# Tuning a minibinder against a bacterial TPM domain-containing protein

The target is a bacterial TPM domain-containing protein: MISSRLKEIKLLMEYAVPADERRQALALLEDFSGDRIALNLFHAFYSFLPEGLDDAINGLQVIALKQGIFLLCATTGIDKYLYVVNQEQAEFLGNTANGIWDSEVLAFFGYPSREDSIRSLEDISRFPAYSPATADSNLCPVCSAANGEFHTLGCPVEVCPWCGGQLTNCACRFTITGKNRLAGEDDLESFHEQLSGKGRIPFDAASQRPAYLTDGEE

The starting design is an 88-residue minibinder: MKFSEMLKQQKKNDKIILMRILQIMDDFHEVMQALKSAADEIKSKLGKKEAKKVKKAEREIRRKLKQAHHGYLVKKFKEFKEELRKLN

Backbone model:
Amino acid sequence: MISSRLKEIKLLMEYAVPADERRQALALLEDFSGDRIALNLFHAFYSFLPEGLDDAINGLQVIALKQGIFLLCATTGIDKYLYVVNQEQAEFLGNTANGIWDSEVLAFFGYPSREDSIRSLEDISRFPAYSPATADSNLCPVCSAANGEFHTLGCPVEVCPWCGGQLTNCACRFTITGKNRLAGEDDLESFHEQLSGKGRIPFDAASQRPAYLTDGEE
Amino acid sequence: MKFSEMLKQQKKNDKIILMRILQIMDDFHEVMQALKSAADEIKSKLGKKEAKKVKKAEREIRRKLKQAHHGYLVKKFKEFKEELRKLN
Repeated sequence: MISSRLKEIKLLMEYAVPADERRQALALLEDFSGDRIALNLFHAFYSFLPEGLDDAINGLQVIALKQGIFLLCATTGIDKYLYVVNQEQAEFLGNTANGIWDSEVLAFFGYPSREDSIRSLEDISRFPAYSPATADSNLCPVCSAANGEFHTLGCPVEVCPWCGGQLTNCACRFTITGKNRLAGEDDLESFHEQLSGKGRIPFDAASQRPAYLTDGEE
Repeated sequence: MKFSEMLKQQKKNDKIILMRILQIMDDFHEVMQALKSAADEIKSKLGKKEAKKVKKAEREIRRKLKQAHHGYLVKKFKEFKEELRKLN
């Protein structure tokens, strides 16, 4: 999937990127060859370039990150473009000069208005660069929860607030529910309510790591 | 895809993955309970010294099983995410 997406982007770039810029643009793409977030953005950009318009991404900057969703700015030869990107896809939002039009995006990232987003984005250079390490250093490698946010419930990395062990691997869910199995949505909702009442432990990039399989194990 | 659809799809996929992971975890719990029952039965037929050896062996087996199962869960979680990504 990552390699298929990478190959598809390279094919799109053969037609979109001027010959004298192609080596540099490909080098940037290769820096992100294992980064699903960045590749989703590259794919969206190069897939929707107007016919006959030559352009290339020169850099990426992190505007915001919330709930595993990045608001990124792609600086190109022509303009600065905004995207919301998660592990599955990217959505183009427009250029920075026009700001954010989508009211749900504004609310999600805490912009009071489109005009506030325009002012916030006037100087893109003030935002940190998105690098291949950005997602690794800020997201749970399993469920993509951002540092300081709750895991997707069921993530093997999530710590149990009752026992301090692995939430999905300890017996606390059975003790709390009085059941031997959590079957169906009602059981899950009841457990989730009790867990939320106790206080879920958010992802902490510094202290929470998935267990690794040893070489030769699945 | 609109942002609102992106959020809805993300939450839908998370719920599906949760249900699959919890089934695996509940099955593992049953295995661990069976191990406890077997060990308890064996210990009940032994003298104090030999029962202690069985308890020590049981503890080691539980430790190894939990470690292997954690790795298996991480692998399966990632596989389920990838499966849902292909479907969407």

Two binder helices cover the site. Helix 1 runs from a hydrophobic patch on the target (Ile69, Val84, Val105, Phe108), past Leu153 and Leu188, to the positively charged Arg173 and Arg181. Helix 2 lies on target loops around Val142, Pro156 and Asn169.

Each candidate mutates the parent, the best binder so far, and is compared with it. All structures and outcomes here are computed predictions, not laboratory measurements.

## 1. Met6Ser/Asp26Trp

Met6Ser/Asp26Trp is expected to reduce affinity. In the parent's helix 1, Met6 rests on target strands around Val84, and Asp26 forms a salt bridge with target Arg173. Serine offers less packing surface and tryptophan has no charge, so either could be responsible, but the candidate cannot be placed reliably on the target.

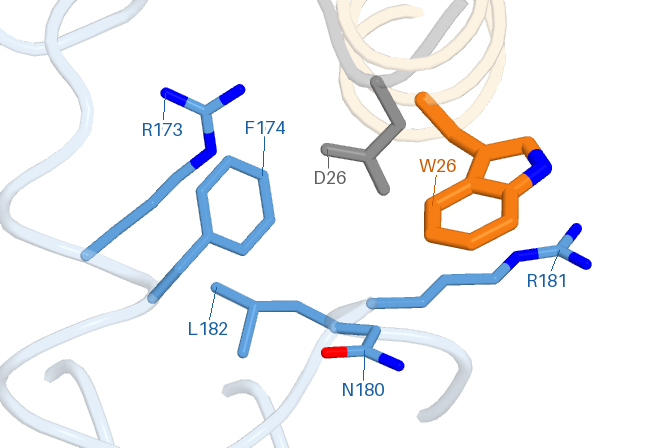
Asp26Trp near target Arg173, Phe174 and Arg181, with the old side chain gray, the new one orange and target residues blue. Dashes in these pictures mark polar contacts in a single prediction; a bond that most other predictions lack is treated as absent in the text.

## 2. Gln10Gly/Ile21Tyr

With Gln10Gly/Ile21Tyr, the design is predicted to bind more weakly. The parent's Gln10 hydrogen-bonds to target Asn86 and the Gln67 backbone, while its Ile21 only grazes the target. Glycine removes that polar side chain and may loosen helix 1, though no dependable pose is available to confirm this.

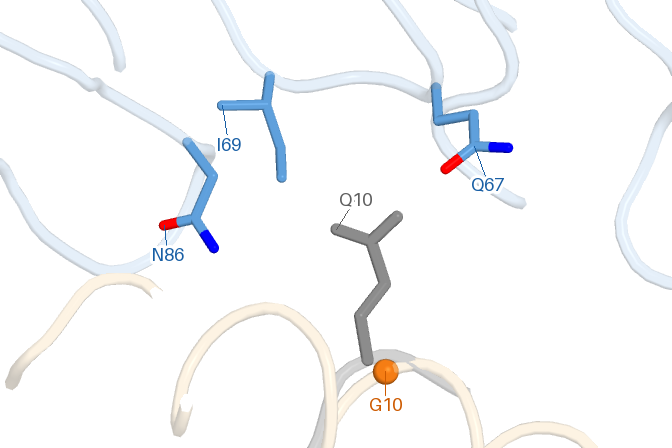
Gln10Gly beside target Gln67, Ile69 and Asn86.

## 3. Phe3Trp/Met19Gln

Phe3Trp/Met19Gln leaves predicted affinity about the same. Binder Trp3 still meets target Ile69, Val84 and Val105 but loses Glu104 and Phe108. Binder Gln19 leans on target Leu188 as methionine does. The remaining packing apparently suffices, but neither mutation is kept.

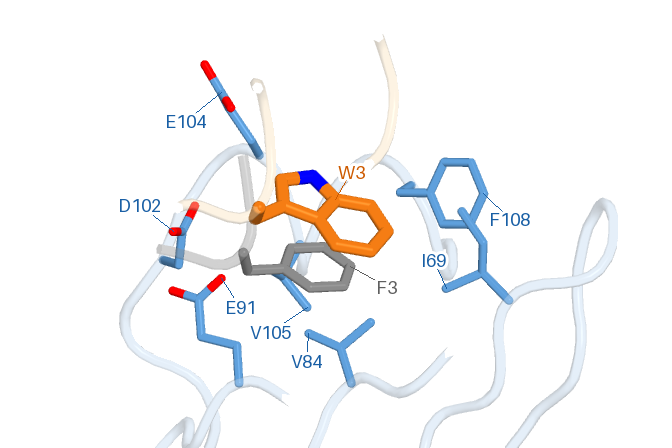
Phe3Trp among target Ile69, Val84, Val105 and Phe108.

## 4. Lys86Met

Lys86Met is expected to make little difference. Neither side chain makes a lasting target contact from this spot near the end of helix 2, which probably explains why the charge is dispensable. The parent stays.

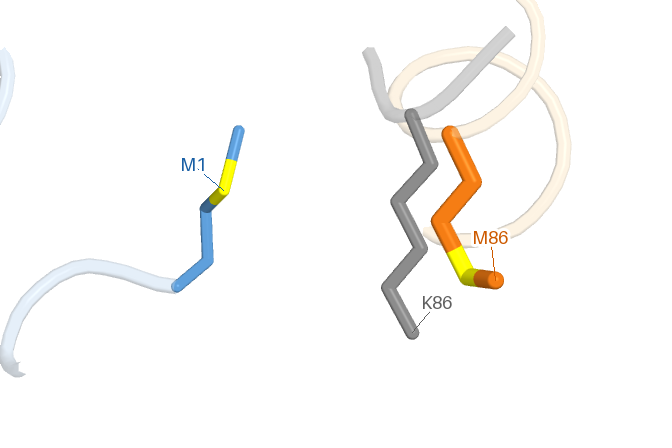
Lys86Met shown with the target's Met1.

## 5. Met25Glu/Lys86Glu

The modelled interaction holds steady with Met25Glu/Lys86Glu. Binder Met25 lies against target Asn169 and Arg173; glutamate keeps the former and exchanges the latter for a hydrogen bond to Thr168, perhaps an even trade. Binder Glu86 merely brushes the target's Met1. Neither mutation is retained.

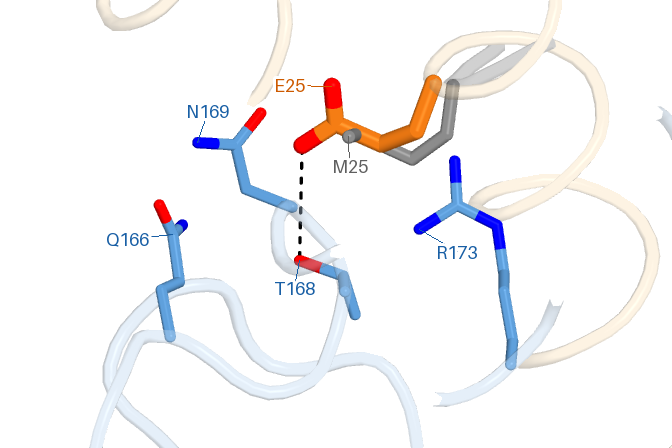
Met25Glu near target Thr168, Asn169 and Arg173.

## 6. Ser4Tyr

Ser4Tyr is predicted to bind about as tightly as the parent. Early in helix 1, tyrosine rests against target Glu104, which serine scarcely reaches. Contacts elsewhere come and go, and the extra surface brings no clear benefit, so serine stays.

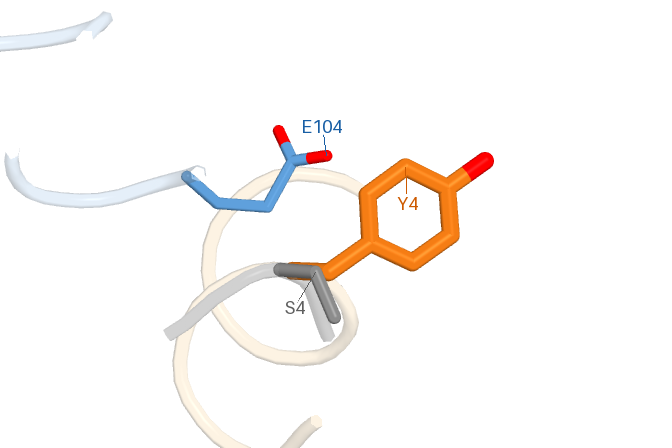
Ser4Tyr beside target Glu104.

## 7. Asp14Met/His29Tyr

Asp14Met/His29Tyr is expected to hurt. Along the parent's helix 1, Asp14 skims target Thr152 and His29 sits against target Phe174. One mutation removes a charge and the other enlarges a ring, but with the bound arrangement uncertain, contacts cannot show which matters.

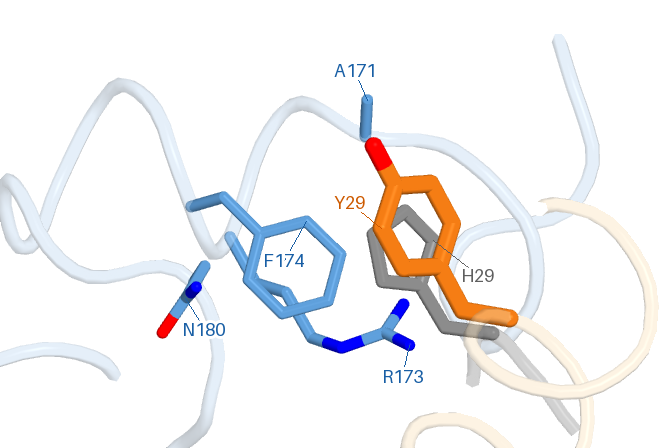
His29Tyr near target Phe174 and Asn180.

## 8. Gln10Arg

Gln10Arg is expected to enhance affinity greatly. Arginine preserves the hydrogen bond to the target's Gln67 backbone, gives up the one to Asn86, and lies along target Gln67 and Ile69. Its long side chain plausibly suits this edge of the hydrophobic patch by combining a nonpolar stem with a hydrogen-bonding tip. Nearby, binder Lys2 gains a salt bridge to target Glu91. This candidate becomes the parent.

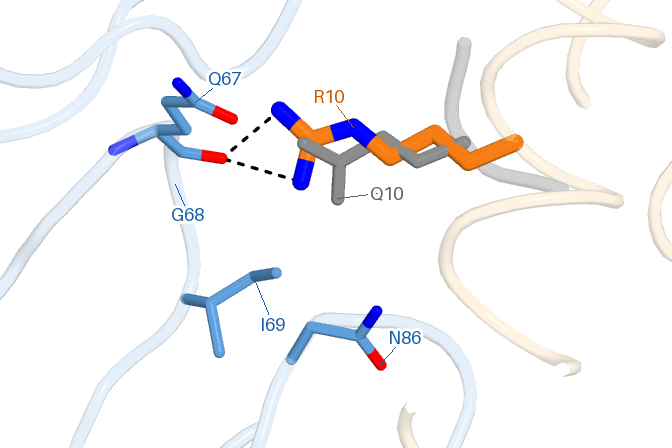
Gln10Arg with target Gln67, Ile69 and Asn86.

## 9. Phe3Trp

With Phe3Trp alone on the new parent, the modelled interaction gets weaker. The larger ring keeps target Ile69 and Val84 but leaves Glu104, Val105 and Phe108 for Asn86, and binder Lys2 loses its salt bridge. Candidate 3 tolerates tryptophan while retaining target Val105, so the cost seems to depend on how the ring settles in each background.

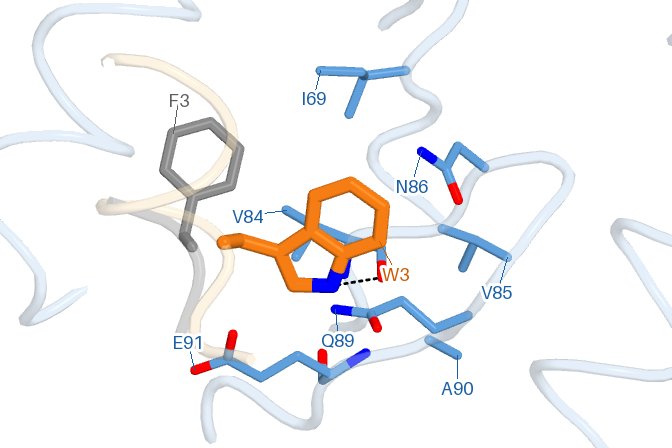
Phe3Trp among target Ile69, Val84, Asn86 and Glu91.

## 10. Met1Phe/Asp14Leu

Met1Phe/Asp14Leu is predicted to bind far more weakly. The parent's Met1 hydrogen-bonds through its backbone to target Gln89, and its Asp14 touches target Thr152. No trustworthy pose emerges for the candidate. As in candidate 7, a hydrophobic residue at binder position 14 accompanies a setback, although neither case isolates it.

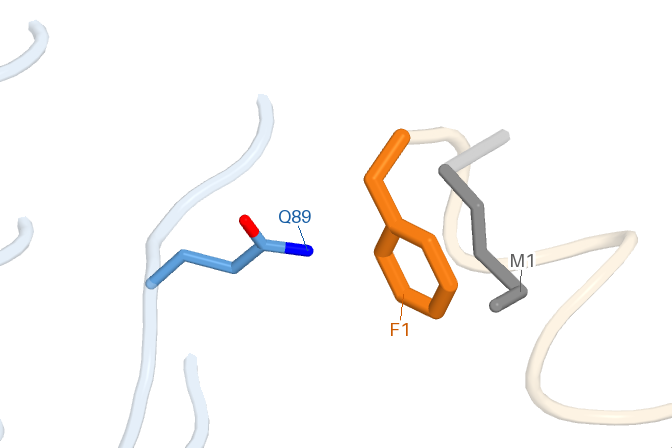
Met1Phe beside target Gln89.

## 11. Leu18Met/His69Arg

Leu18Met/His69Arg is expected to reduce affinity sharply. Midway along helix 1, methionine keeps leucine's contacts with target Leu153 and Leu188 and adds Gly154. On helix 2, arginine hydrogen-bonds to target Asn169, which histidine hardly reaches. However, binder Lys2 loses its salt bridge, and binder Met25 its backbone hydrogen bond to target Arg173. The longer side chains may shift the binder, but the contacts do not explain so large a drop.

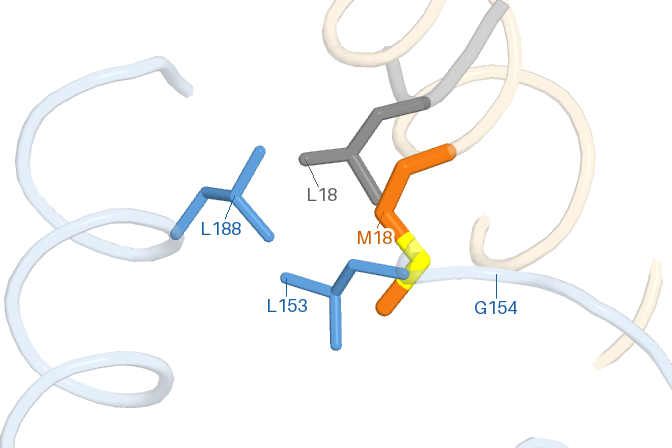
Leu18Met near target Leu153, Gly154 and Leu188.

## 12. Leu7Trp/His29Ile

Leu7Trp/His29Ile makes the modelled interaction much weaker. Binder Leu7 touches target Phe108, and tryptophan extends that contact to Gln67 and Ile69. Binder Ile29 still meets target Phe174, but lacks histidine's ring and hydrogen-bonding nitrogens. Binder Met25 also loses its hold on target Arg173. This pair alone cannot show which mutation is costly.

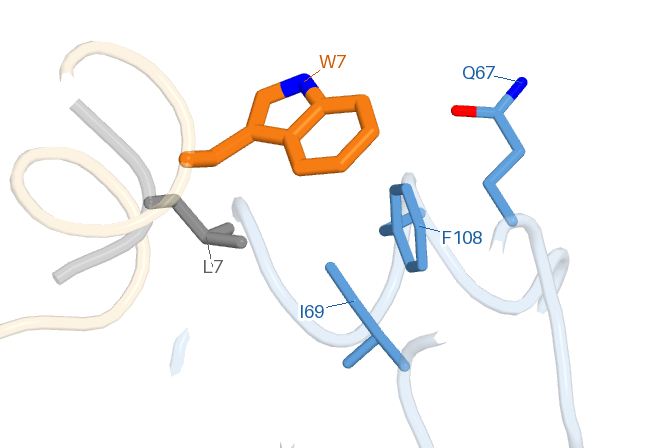
Leu7Trp with target Gln67, Ile69 and Phe108.

## 13. Leu7Trp

Leu7Trp by itself is predicted to bind more tightly, and it joins Gln10Arg in the parent. Tryptophan again spans target Gln67, Ile69 and Phe108, probably covering the patch more fully than leucine. Binder His29 also gains a hydrogen bond to target Asn180.

Binder Met25 loses target Arg173 here too, so that loss is unlikely to explain candidate 12. The comparison points to His29Ile, and shows how one mutation can mask another's benefit.

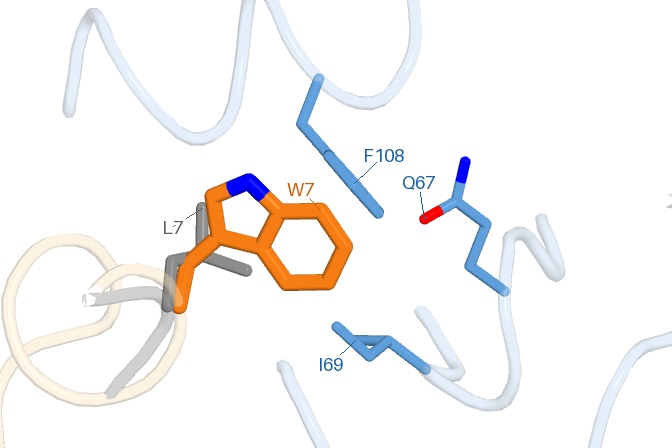
Leu7Trp beside target Gln67, Ile69 and Phe108.

## 14. Leu18Ala/Met25His

Leu18Ala/Met25His is expected to help. Despite its size, binder Ala18 still reaches target Leu153 and Leu188. Where the parent's Met25 simply rests on target Thr168, histidine hydrogen-bonds to the backbone of Thr168 and Cys170 and nestles against Asn169 and Phe174. A smaller residue may let helix 1 settle while the polar ring grips the loop, but their contributions cannot be separated. Both are carried forward.

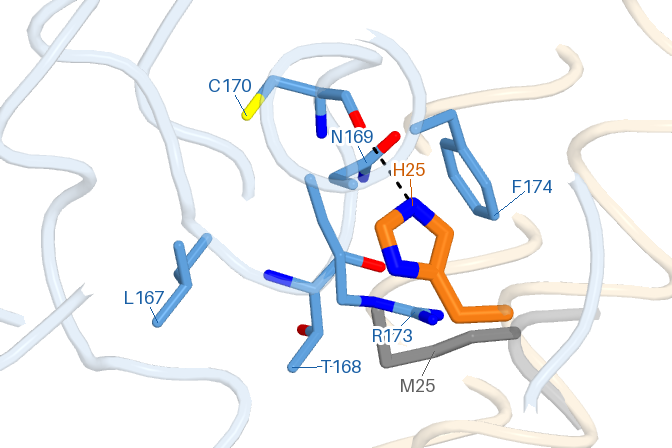
Met25His among target Thr168, Asn169, Cys170 and Phe174.

## 15. Lys81Gln

Predicted affinity hardly moves with Lys81Gln. On helix 2, lysine only skirts target Val142, Cys143 and Ser144, and glutamine stays just as lightly in touch with the first two. The position appears peripheral, and the parent is unchanged.

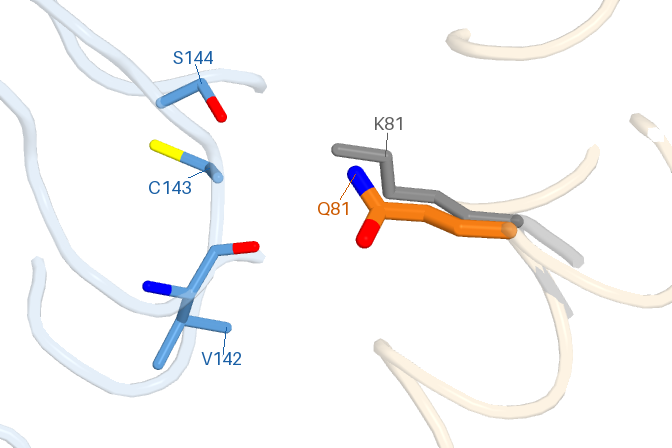
Lys81Gln near target Val142, Cys143 and Ser144.

## 16. Asp26Glu/Lys66Gln

Asp26Glu/Lys66Gln is expected neither to help nor to hurt. Binder Glu26 keeps the salt bridge to target Arg173 and adds one to Arg181. On helix 2, Gln66 maintains its backbone hydrogen bond to target Asn169 but loses target Tyr212, while binder His29 parts from target Asn180. Gains and losses may cancel, and neither mutation is adopted.

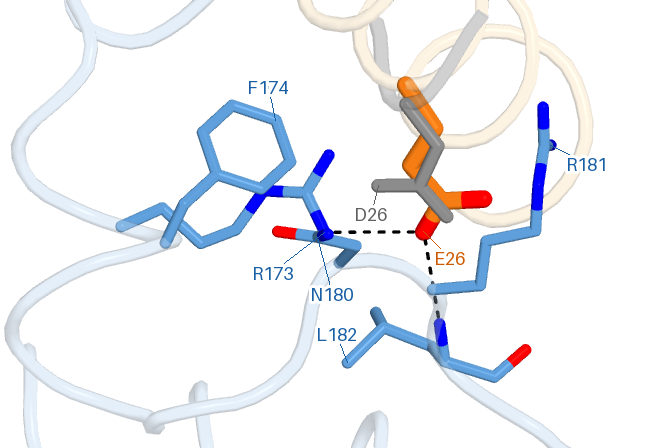
Asp26Glu with target Arg173, Asn180 and Arg181.

## The resulting design

The best design is candidate 14, which carries Leu7Trp/Gln10Arg/Leu18Ala/Met25His and is predicted to bind far more tightly than the start: MKFSEMWKQRKKNDKIIAMRILQIHDDFHEVMQALKSAADEIKSKLGKKEAKKVKKAEREIRRKLKQAHHGYLVKKFKEFKEELRKLN

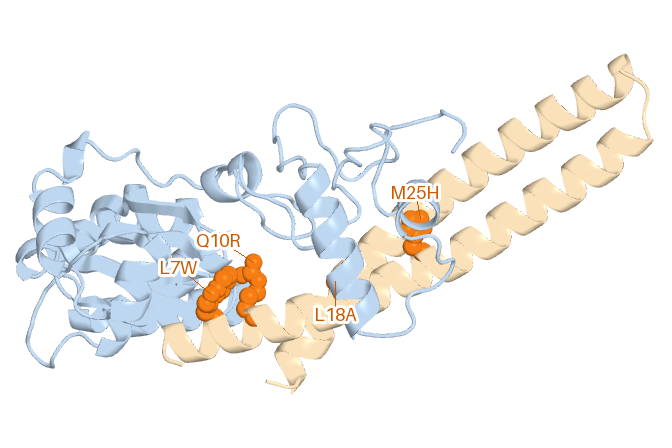
The whole final complex, with the target pale blue, the binder pale orange and side chains that differ from the start as orange spheres.

## What this target wants from a binder

At the target's hydrophobic patch, the predictions favor binder Phe3 and Trp7, with Arg10 reaching the target's Gln67 backbone. Ring size is specific to position: tryptophan is expected to help at 7 but is neutral at best at 3.

Farther along helix 1, they favor a small Ala18 together with a hydrogen-bonding His25, and histidine at 29. Acidic side chains at binder positions 26, 27 and 30 complement target Arg173 and Arg181, with either aspartate or glutamate apparently acceptable at 26.

On helix 2, His70 supplies hydrogen bonds, while Leu73, Val74 and Phe77 cover the target loops around Val142 and Pro156. These roles rest on modelled contacts alone, since no candidate mutates them.

The predictions argue against isoleucine at binder position 29. More tentatively, because each comes paired with another mutation, they disfavor glycine at 10, hydrophobic residues at 14, methionine at 18, arginine at 69 and tryptophan at 26. The mutations tried at peripheral positions 4, 81 and 86 offer little, and an added contact is no guarantee of higher predicted affinity.